Substitutions in a minibinder against a polymerase beta nucleotidyltransferase domain

The target is Polymerase beta nucleotidyltransferase domain-containing protein.

Target sequence: MHLSEECKKKIVDFLREKFKPKFIYLFGSFAKGEGREDSDIDLAIYTDEVIGPYDLFLAANLLSFEVKRDVQIVHLKDTTTVFAAQIVGTREVLYCEDEQQMAYYNIRALKDYAKLNEERKMILDAIERDGKIYG

Starting binder: SEESREERKREIYKKIDKELMKLYKSLPKIFEEFPDGDPKEIAEYIKKVKEVIDQLEERLEKMEEQ

Computed backbone of the complex, before any changes:
């Protein structure tokens, strides 16, 4: 199941007024078309505005009442490396007013993901060197 | 005109995003397969990502100089 265009418009209008994001991603089950009646709406925003930790929580709760579903909102500046790459790789772009900033963010997120996987390769190489005698 | 130049830039950014999303959509499930992942497949993917990212960053720099 996908989100309706009416629901997407409500989300974008609310987040634009509240946070002035440069772009907004939908991710998770609804971005994949795999949403269910009880699925959360997973949203990611990027903004240069100063956001306090309570601001995202309050906004998610207010938006949940408007769209009648649980909403989760993350700030893309505050995500972990793996989570950022997962969000970008599965996202639907709901809103973007700054394509340059979005491109730089997505490039940085993939560079960080690649660096993490270099570290994992070093570990896997060590396991292969030390552990291949099992058989 | 300034509007035409801005429209060209938006089209270039869309093309860059499209190329970048190809890399994201081919993301190996490396961390889901860790520690059972194949180090050679990881290395090949990382090399490809770095090469394409370097090319995309060069295009961005040239576009911003214009």
């Amino acid at each position: 199941m996908h989100l309706s265009e009416e629901c997407k418009k409500k989300i974008v209008d609310f987040l634009r007024e509240k946070f002035k994001p440069k772009f907004i991603y939908l991710f998770g089950s609804f971005a994949k078309g795999e949403g269910r009646e009880d699925s959360d709406i997973d949203l990611a925003i990027y903004t240069d505005e100063v956001i306090g930790p309570y601001d995202l929580f309050l906004a998610a709760n207010l938006l949940s009442f408007e769209v009648k579903r649980d909403v989760q909102i993350v700030h893309l500046k505050d995500t972990t490396t793996v989570f950022a790459a997962q969000i970008v790789g599965t996202r639907e772009v709901l809103y973007c007013e700054d394509e340059q900033q979005m491109a730089y963010y997505n490039i940085r997120a993939l560079k960080d993901y690649a660096k993490l996987n270099e570290e994992r390769k070093m570990i896997l190489d060590a396991i292969e060197r030390d552990g291949k005698i099992y058989g | 005109s300034e509007e035409s130049r801005e429209e060209r830039k938006r089209e270039i950014y869309k093309k860059i995003d499209k190329e970048l999303m190809k890399l994201y959509k081919s993301l190996p499930k490396i961390f889901e397969e860790f520690p059972d992942g194949d180090p050679k497949e990881i290395a090949e993917y990382i090399k490809k990502v770095k090469e394409v990212i370097d090319q995309l960053e060069e295009r961005l720099e040239k576009m911003e100089e214009q």

All structures and binding outcomes here are computed predictions, not measurements.

1. The first design combines D17Q, K50I and I53M. In the starting binder, Asp17 and Lys50 form salt bridges with target Arg91 and Glu118, respectively, while Ile53 packs against target Leu110 and Lys111. The design is predicted to bind far more weakly, with no reliable pose. Losing both salt bridges may be costly, but the substitutions cannot be judged separately.

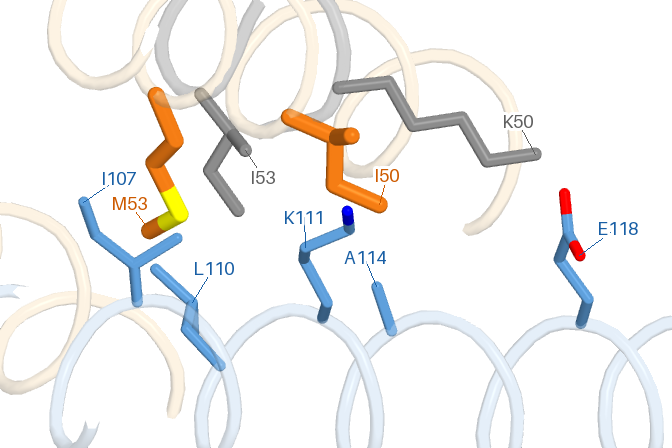
I53M and K50I overlaid on the parent's pose near target Leu110, Lys111 and Glu118, with old side chains gray, new ones orange and target residues blue. Throughout, dashed lines are the polar contacts of just the one model drawn; the text goes by what most predictions agree on, which may be fewer bonds.

2. Y13Q, A43P and I46M alter both binder helices. Tyr13 touches target Glu99, Gln100 and Ala103, Ala43 touches target Lys121, and Ile46 meets target Asn117 and Glu118. Predicted binding is much weaker, and the binder's placement is uncertain. Proline could disturb the second helix, though either other substitution may contribute.

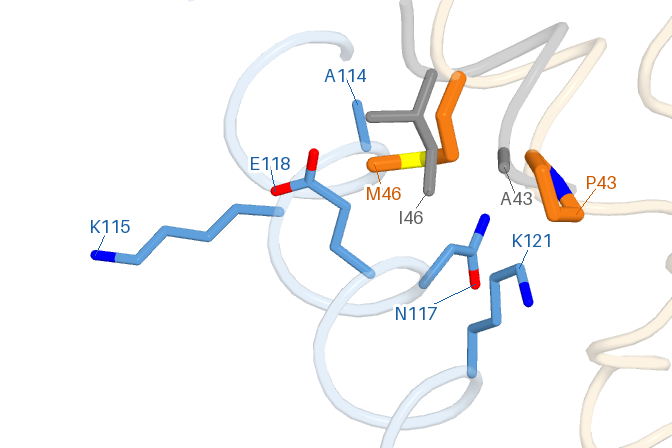
I46M and A43P beside target Asn117, Glu118 and Lys121.

3. A43I joins K50I and I53M, changing the residues that contact target Lys121, Glu118 and the Leu110/Lys111 pair, respectively. This design is predicted to bind far more tightly and becomes the parent. In a shifted pose, Ile43 reaches target Lys121 and Met122, Ile50 packs on target Lys111, Ala114 and Lys115, and Met53 keeps its predecessor's partners. Lysine's long hydrocarbon stem offers a nonpolar surface, so added packing plausibly outweighs the lost salt bridge. The contrast with design 1 could reflect gaining Ile43, keeping Asp17, or both.

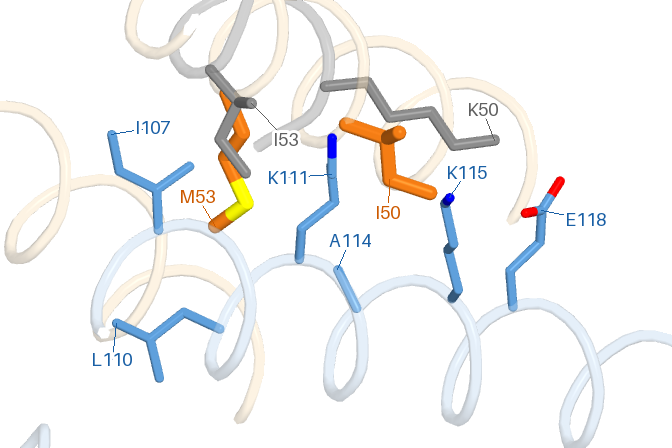
I53M and K50I near target Leu110, Lys111, Ala114 and Lys115.

4. F31T replaces a residue in the loop between the binder's helices, where Phe31 now rests on target Asn117. Predicted binding is again much tighter, and this design takes over as the parent. Thr31 only grazes target Arg120, but the backbones of binder Pro28 and Lys29 gain hydrogen bonds to target Asn117 and Lys121, respectively. Removing the bulky ring probably lets the loop settle against the target.

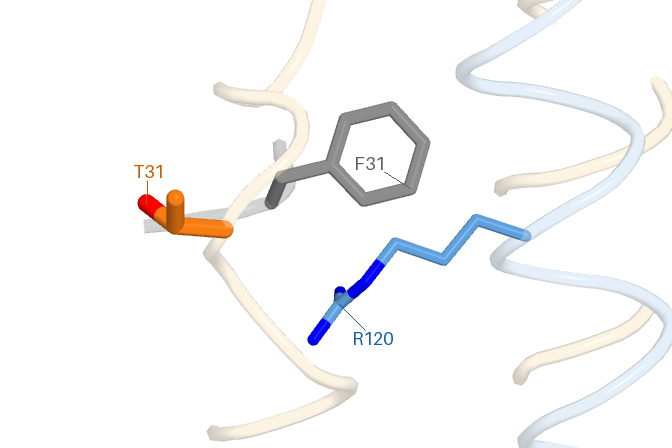
F31T near target Arg120, with the earlier binder overlaid on the new pose.

5. L20Y changes a first-helix leucine that sits against target Asn106, Ile107 and Leu110. The design is predicted to bind much more weakly and has no dependable pose. Tyrosine's larger, hydroxyl-tipped ring may not fit this mostly nonpolar site.

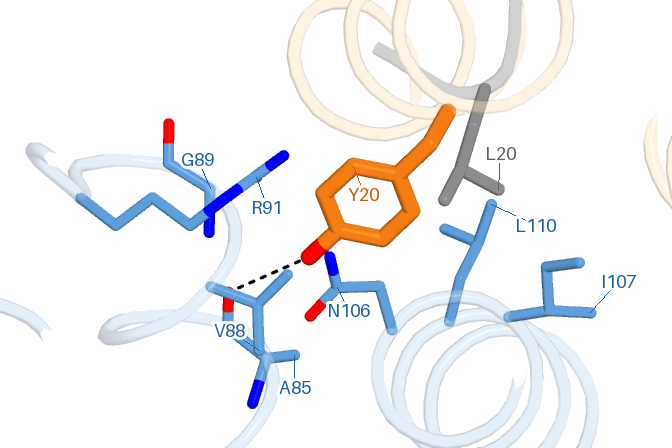
L20Y among target Asn106, Ile107 and Leu110.

6. Next come Y24V, P39Y and E61F. Tyr24 lies across target Ala85, Gly89, Leu110 and Tyr113, while Pro39 touches target Asp125 and Glu61 touches target Tyr104. Predicted binding weakens sharply, leaving no trustworthy pose. Valine may be too short to fill the tyrosine's space, but the two added rings could also interfere.

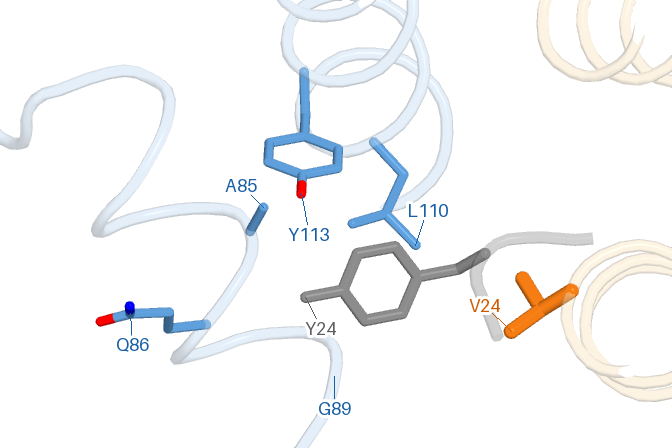
Y24V overlaid on the parent's pose near target Ala85, Gly89, Leu110 and Tyr113.

7. D17Q, K40Q and E64A remove charges from the binder. Asp17 pairs with target Arg91, Lys40 has no steady partner, and Glu64 hydrogen-bonds to target Gln100. The design is predicted to bind about as tightly as the parent, which is retained. Gln17 hydrogen-bonds to target Arg91 and Asn106, Gln40 does so to target Asp125, and Ala64 hardly reaches target Gln100. The new hydrogen bonds may offset the lost interactions.

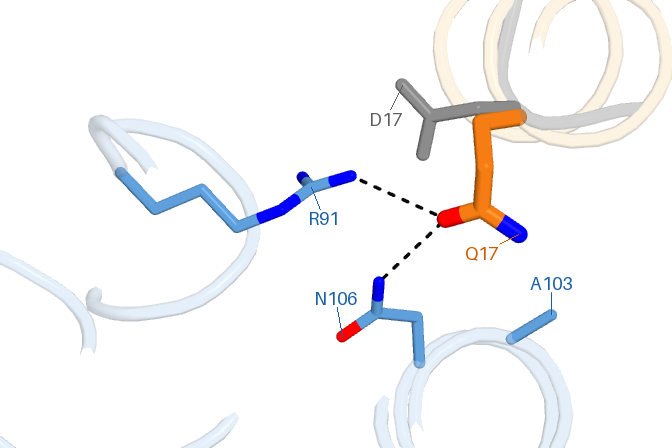
D17Q beside target Arg91, Ala103 and Asn106.

8. Y24F, T31L and E61D alter the ring over target Ala85 and Leu110, the loop residue near target Arg120, and the glutamate on target Tyr104. This combination is predicted to bind far more weakly. Phe24 keeps much of the ring's packing, and Asp61 hydrogen-bonds to target Tyr104. Leu31 presses on target Tyr113 and Asn117, and the backbone hydrogen bonds from binder Pro28 and Lys29 disappear. Renewed bulk in the loop is a likely cause.

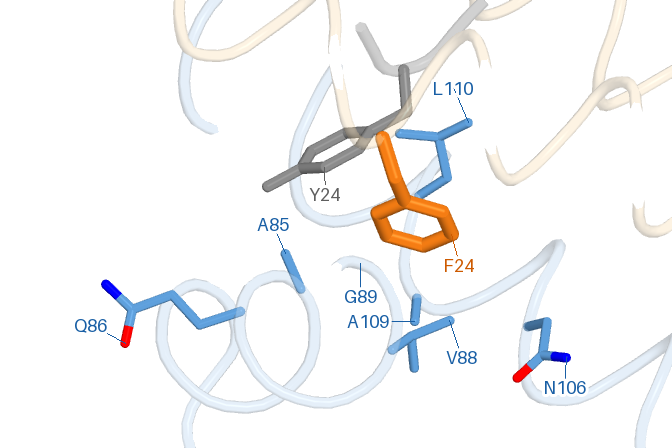
Y24F near target Ala85, Val88, Gly89 and Leu110.

9. P39I, K47R and E61D replace second-helix residues touching target Asp125, Glu118 and Tyr104, respectively. Predicted binding is essentially unchanged, so the parent stays. Ile39 adds contact with target Lys121, Arg47 forms a salt bridge with target Glu118, and Asp61 again bonds to target Tyr104. Binder Glu32 loses its backbone hydrogen bonds to target Arg120 and Lys121, perhaps cancelling those gains.

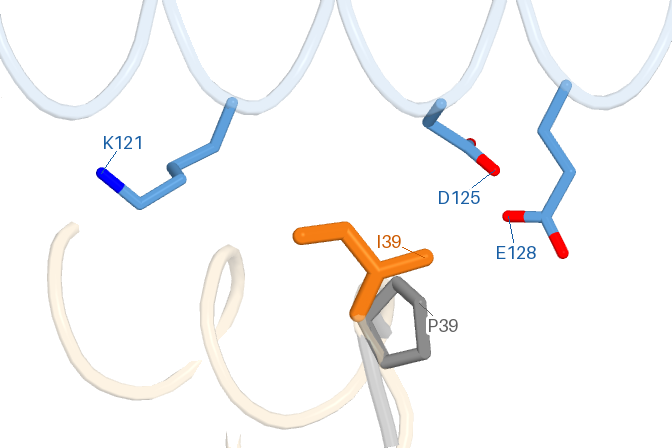
P39I near target Lys121, Asp125 and Glu128.

10. Y24F alone removes the hydroxyl from the ring that contacts target Ala85, Gly89, Leu110 and Tyr113. The design is predicted to bind about as well as the parent and is not carried forward. Phe24 keeps all these partners, suggesting that the hydroxyl is dispensable and that this substitution alone does not explain design 8.

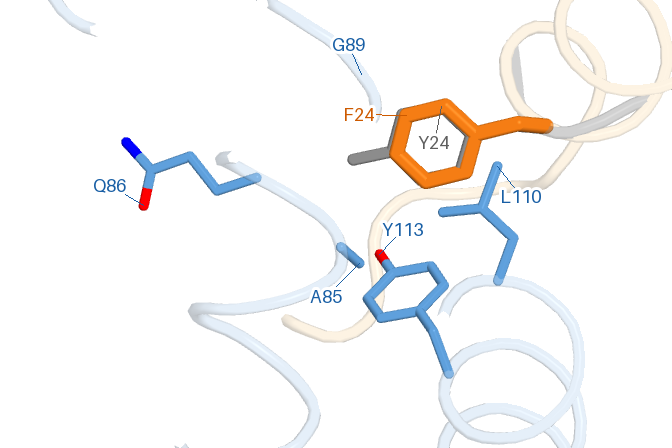
Y24F beside target Ala85, Gly89, Leu110 and Tyr113.

11. D17Q, T31L and E61D now appear together, at positions facing target Arg91, Arg120 and Tyr104, respectively. The design is predicted to bind much more weakly. Gln17 and Asp61 hydrogen-bond as before, while Leu31 lands on target Asn117 and binder Pro28 and Lys29 again lose their backbone bonds. Since D17Q and E61D each occur in neutral designs, T31L is the likeliest cause, although it is not tested alone.

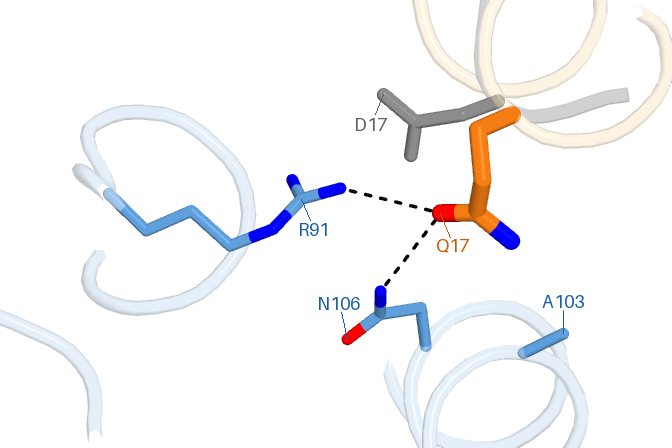
D17Q near target Arg91, Ala103 and Asn106.

12. Y24L, I43Q and E61A replace the ring spanning target Ala85 to Tyr113, the isoleucine on target Lys121 and Met122, and the glutamate on target Tyr104. Binding is predicted to be weaker. Leu24 no longer reaches target Ala85 or Gly89, Gln43 keeps only target Met122, and Ala61 meets target Tyr104 through a backbone hydrogen bond. Reduced packing on both helices may account for the decline.

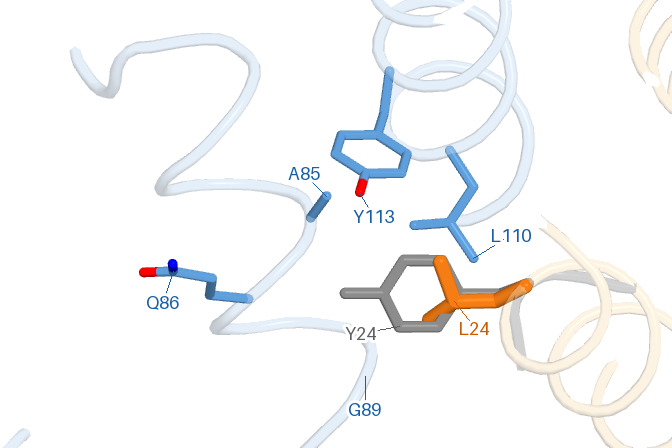
Y24L near target Ala85, Gly89, Leu110 and Tyr113.

13. Y24I and E61R revisit the contacts with target Ala85 and Tyr104, alongside I50T, where isoleucine packs on target Lys111, Ala114, Lys115 and Glu118. The result is far weaker predicted binding and an unresolved pose. Losing the ring and making position 50 smaller and more polar could both cost packing, while arginine's contribution is unknown.

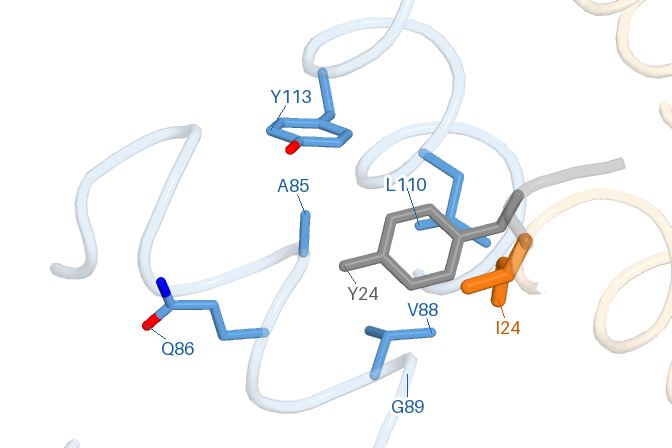
Y24I overlaid on the parent's pose near target Ala85, Gly89, Leu110 and Tyr113.

14. P39I by itself replaces the proline touching target Asp125. Predicted binding stays about level, and the parent is kept. Ile39 adds target Lys121, and binder Lys40 pairs with target Asp125 but also approaches the like-charged target Arg129. Binder Glu32 and Phe34 lose some loop contacts, so gains and losses appear to balance.

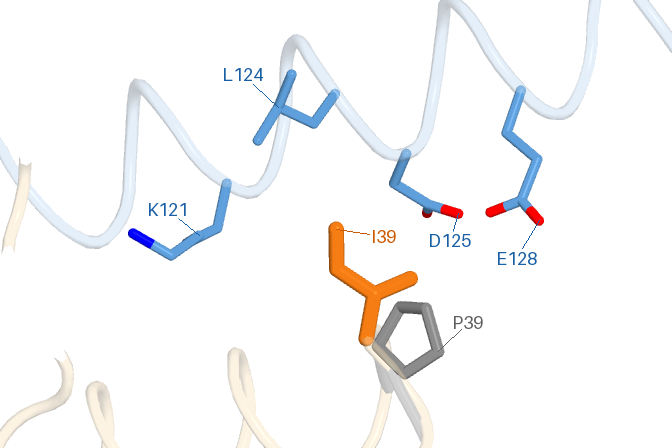
P39I beside target Lys121, Leu124 and Asp125.

15. L27Y changes the loop leucine resting on target Tyr113 and Ala114. This design is predicted to bind far more weakly. Tyr27 hydrogen-bonds to target Asn117 but leaves target Ala114, while binder Pro28 loses its own bond to target Asn117 and its packing on target Lys121. As at position 31, a larger side chain seems to unseat the loop.

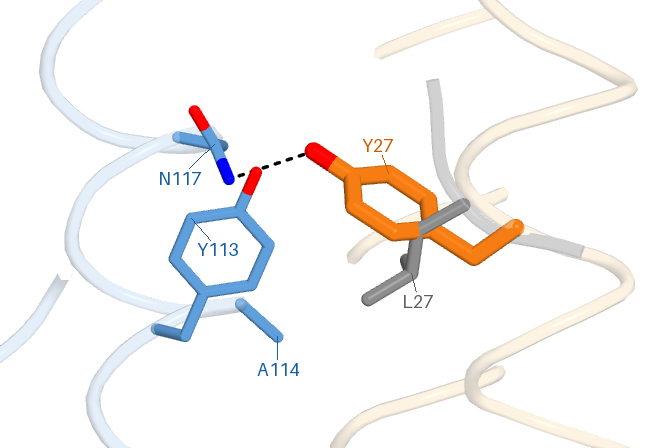
L27Y near target Tyr113, Ala114 and Asn117.

16. L60K replaces a second-helix leucine that packs on target Ala103 and Tyr104 and bonds to target Gln100 through its backbone. Predicted binding is much weaker, and no convincing pose emerges. A charged side chain probably suits this nonpolar contact poorly.

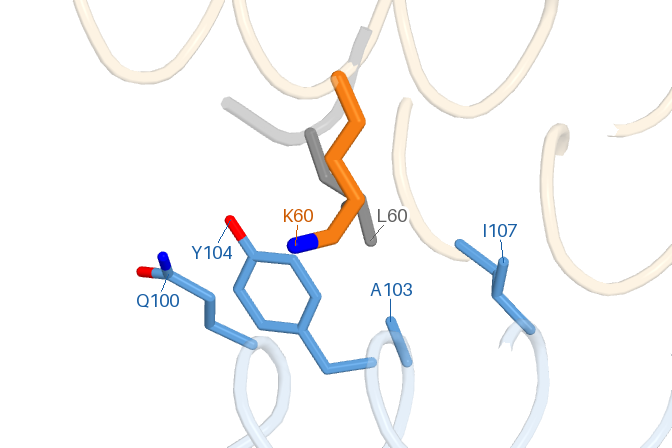
L60K beside target Gln100, Ala103 and Tyr104.

The best overall is design 4, which carries F31T, A43I, K50I and I53M and is predicted to bind far more tightly than the starting binder, with a confidently modelled interface.

Final sequence: SEESREERKREIYKKIDKELMKLYKSLPKITEEFPDGDPKEIIEYIKKVIEVMDQLEERLEKMEEQ

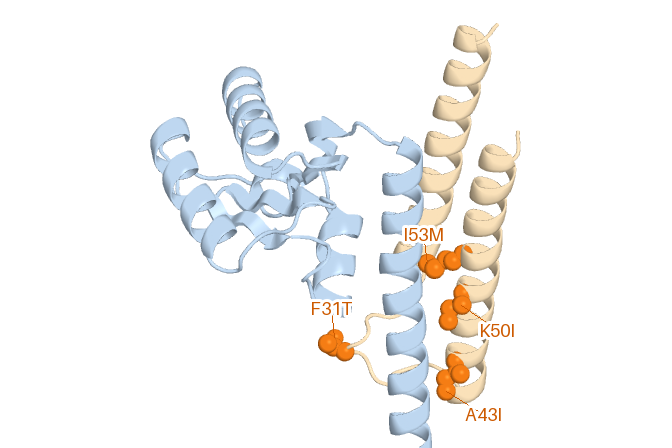
The final complex, with the target pale blue, the binder pale orange and side chains that differ from the start as orange spheres.

The predictions favor nonpolar packing along both binder helices. On the first, Leu20 suits the patch around target Ile107 and Leu110, and position 24 accepts tyrosine or phenylalanine against target Ala85, Gly89 and Tyr113. On the second, Ile43, Ile50 and Met53 are favored as a group along the target helix from Leu110 to Met122, with Leu60 on target Ala103 and Tyr104. In the loop, Leu27 and a small residue at 31, such as threonine, appear to let the backbone bond to target Asn117 and Lys121.

The tested changes at binder positions 17, 39, 40, 47 and 64, and aspartate at 61, can be tolerated but bring no predicted gain. The predictions argue against tyrosine at 20 or 27, bulk at 31, lysine at 60 and, less certainly, losing the ring at 24. Above all, they disfavor side-chain contacts gained at the expense of the loop's backbone hydrogen bonds at Pro28 and Lys29.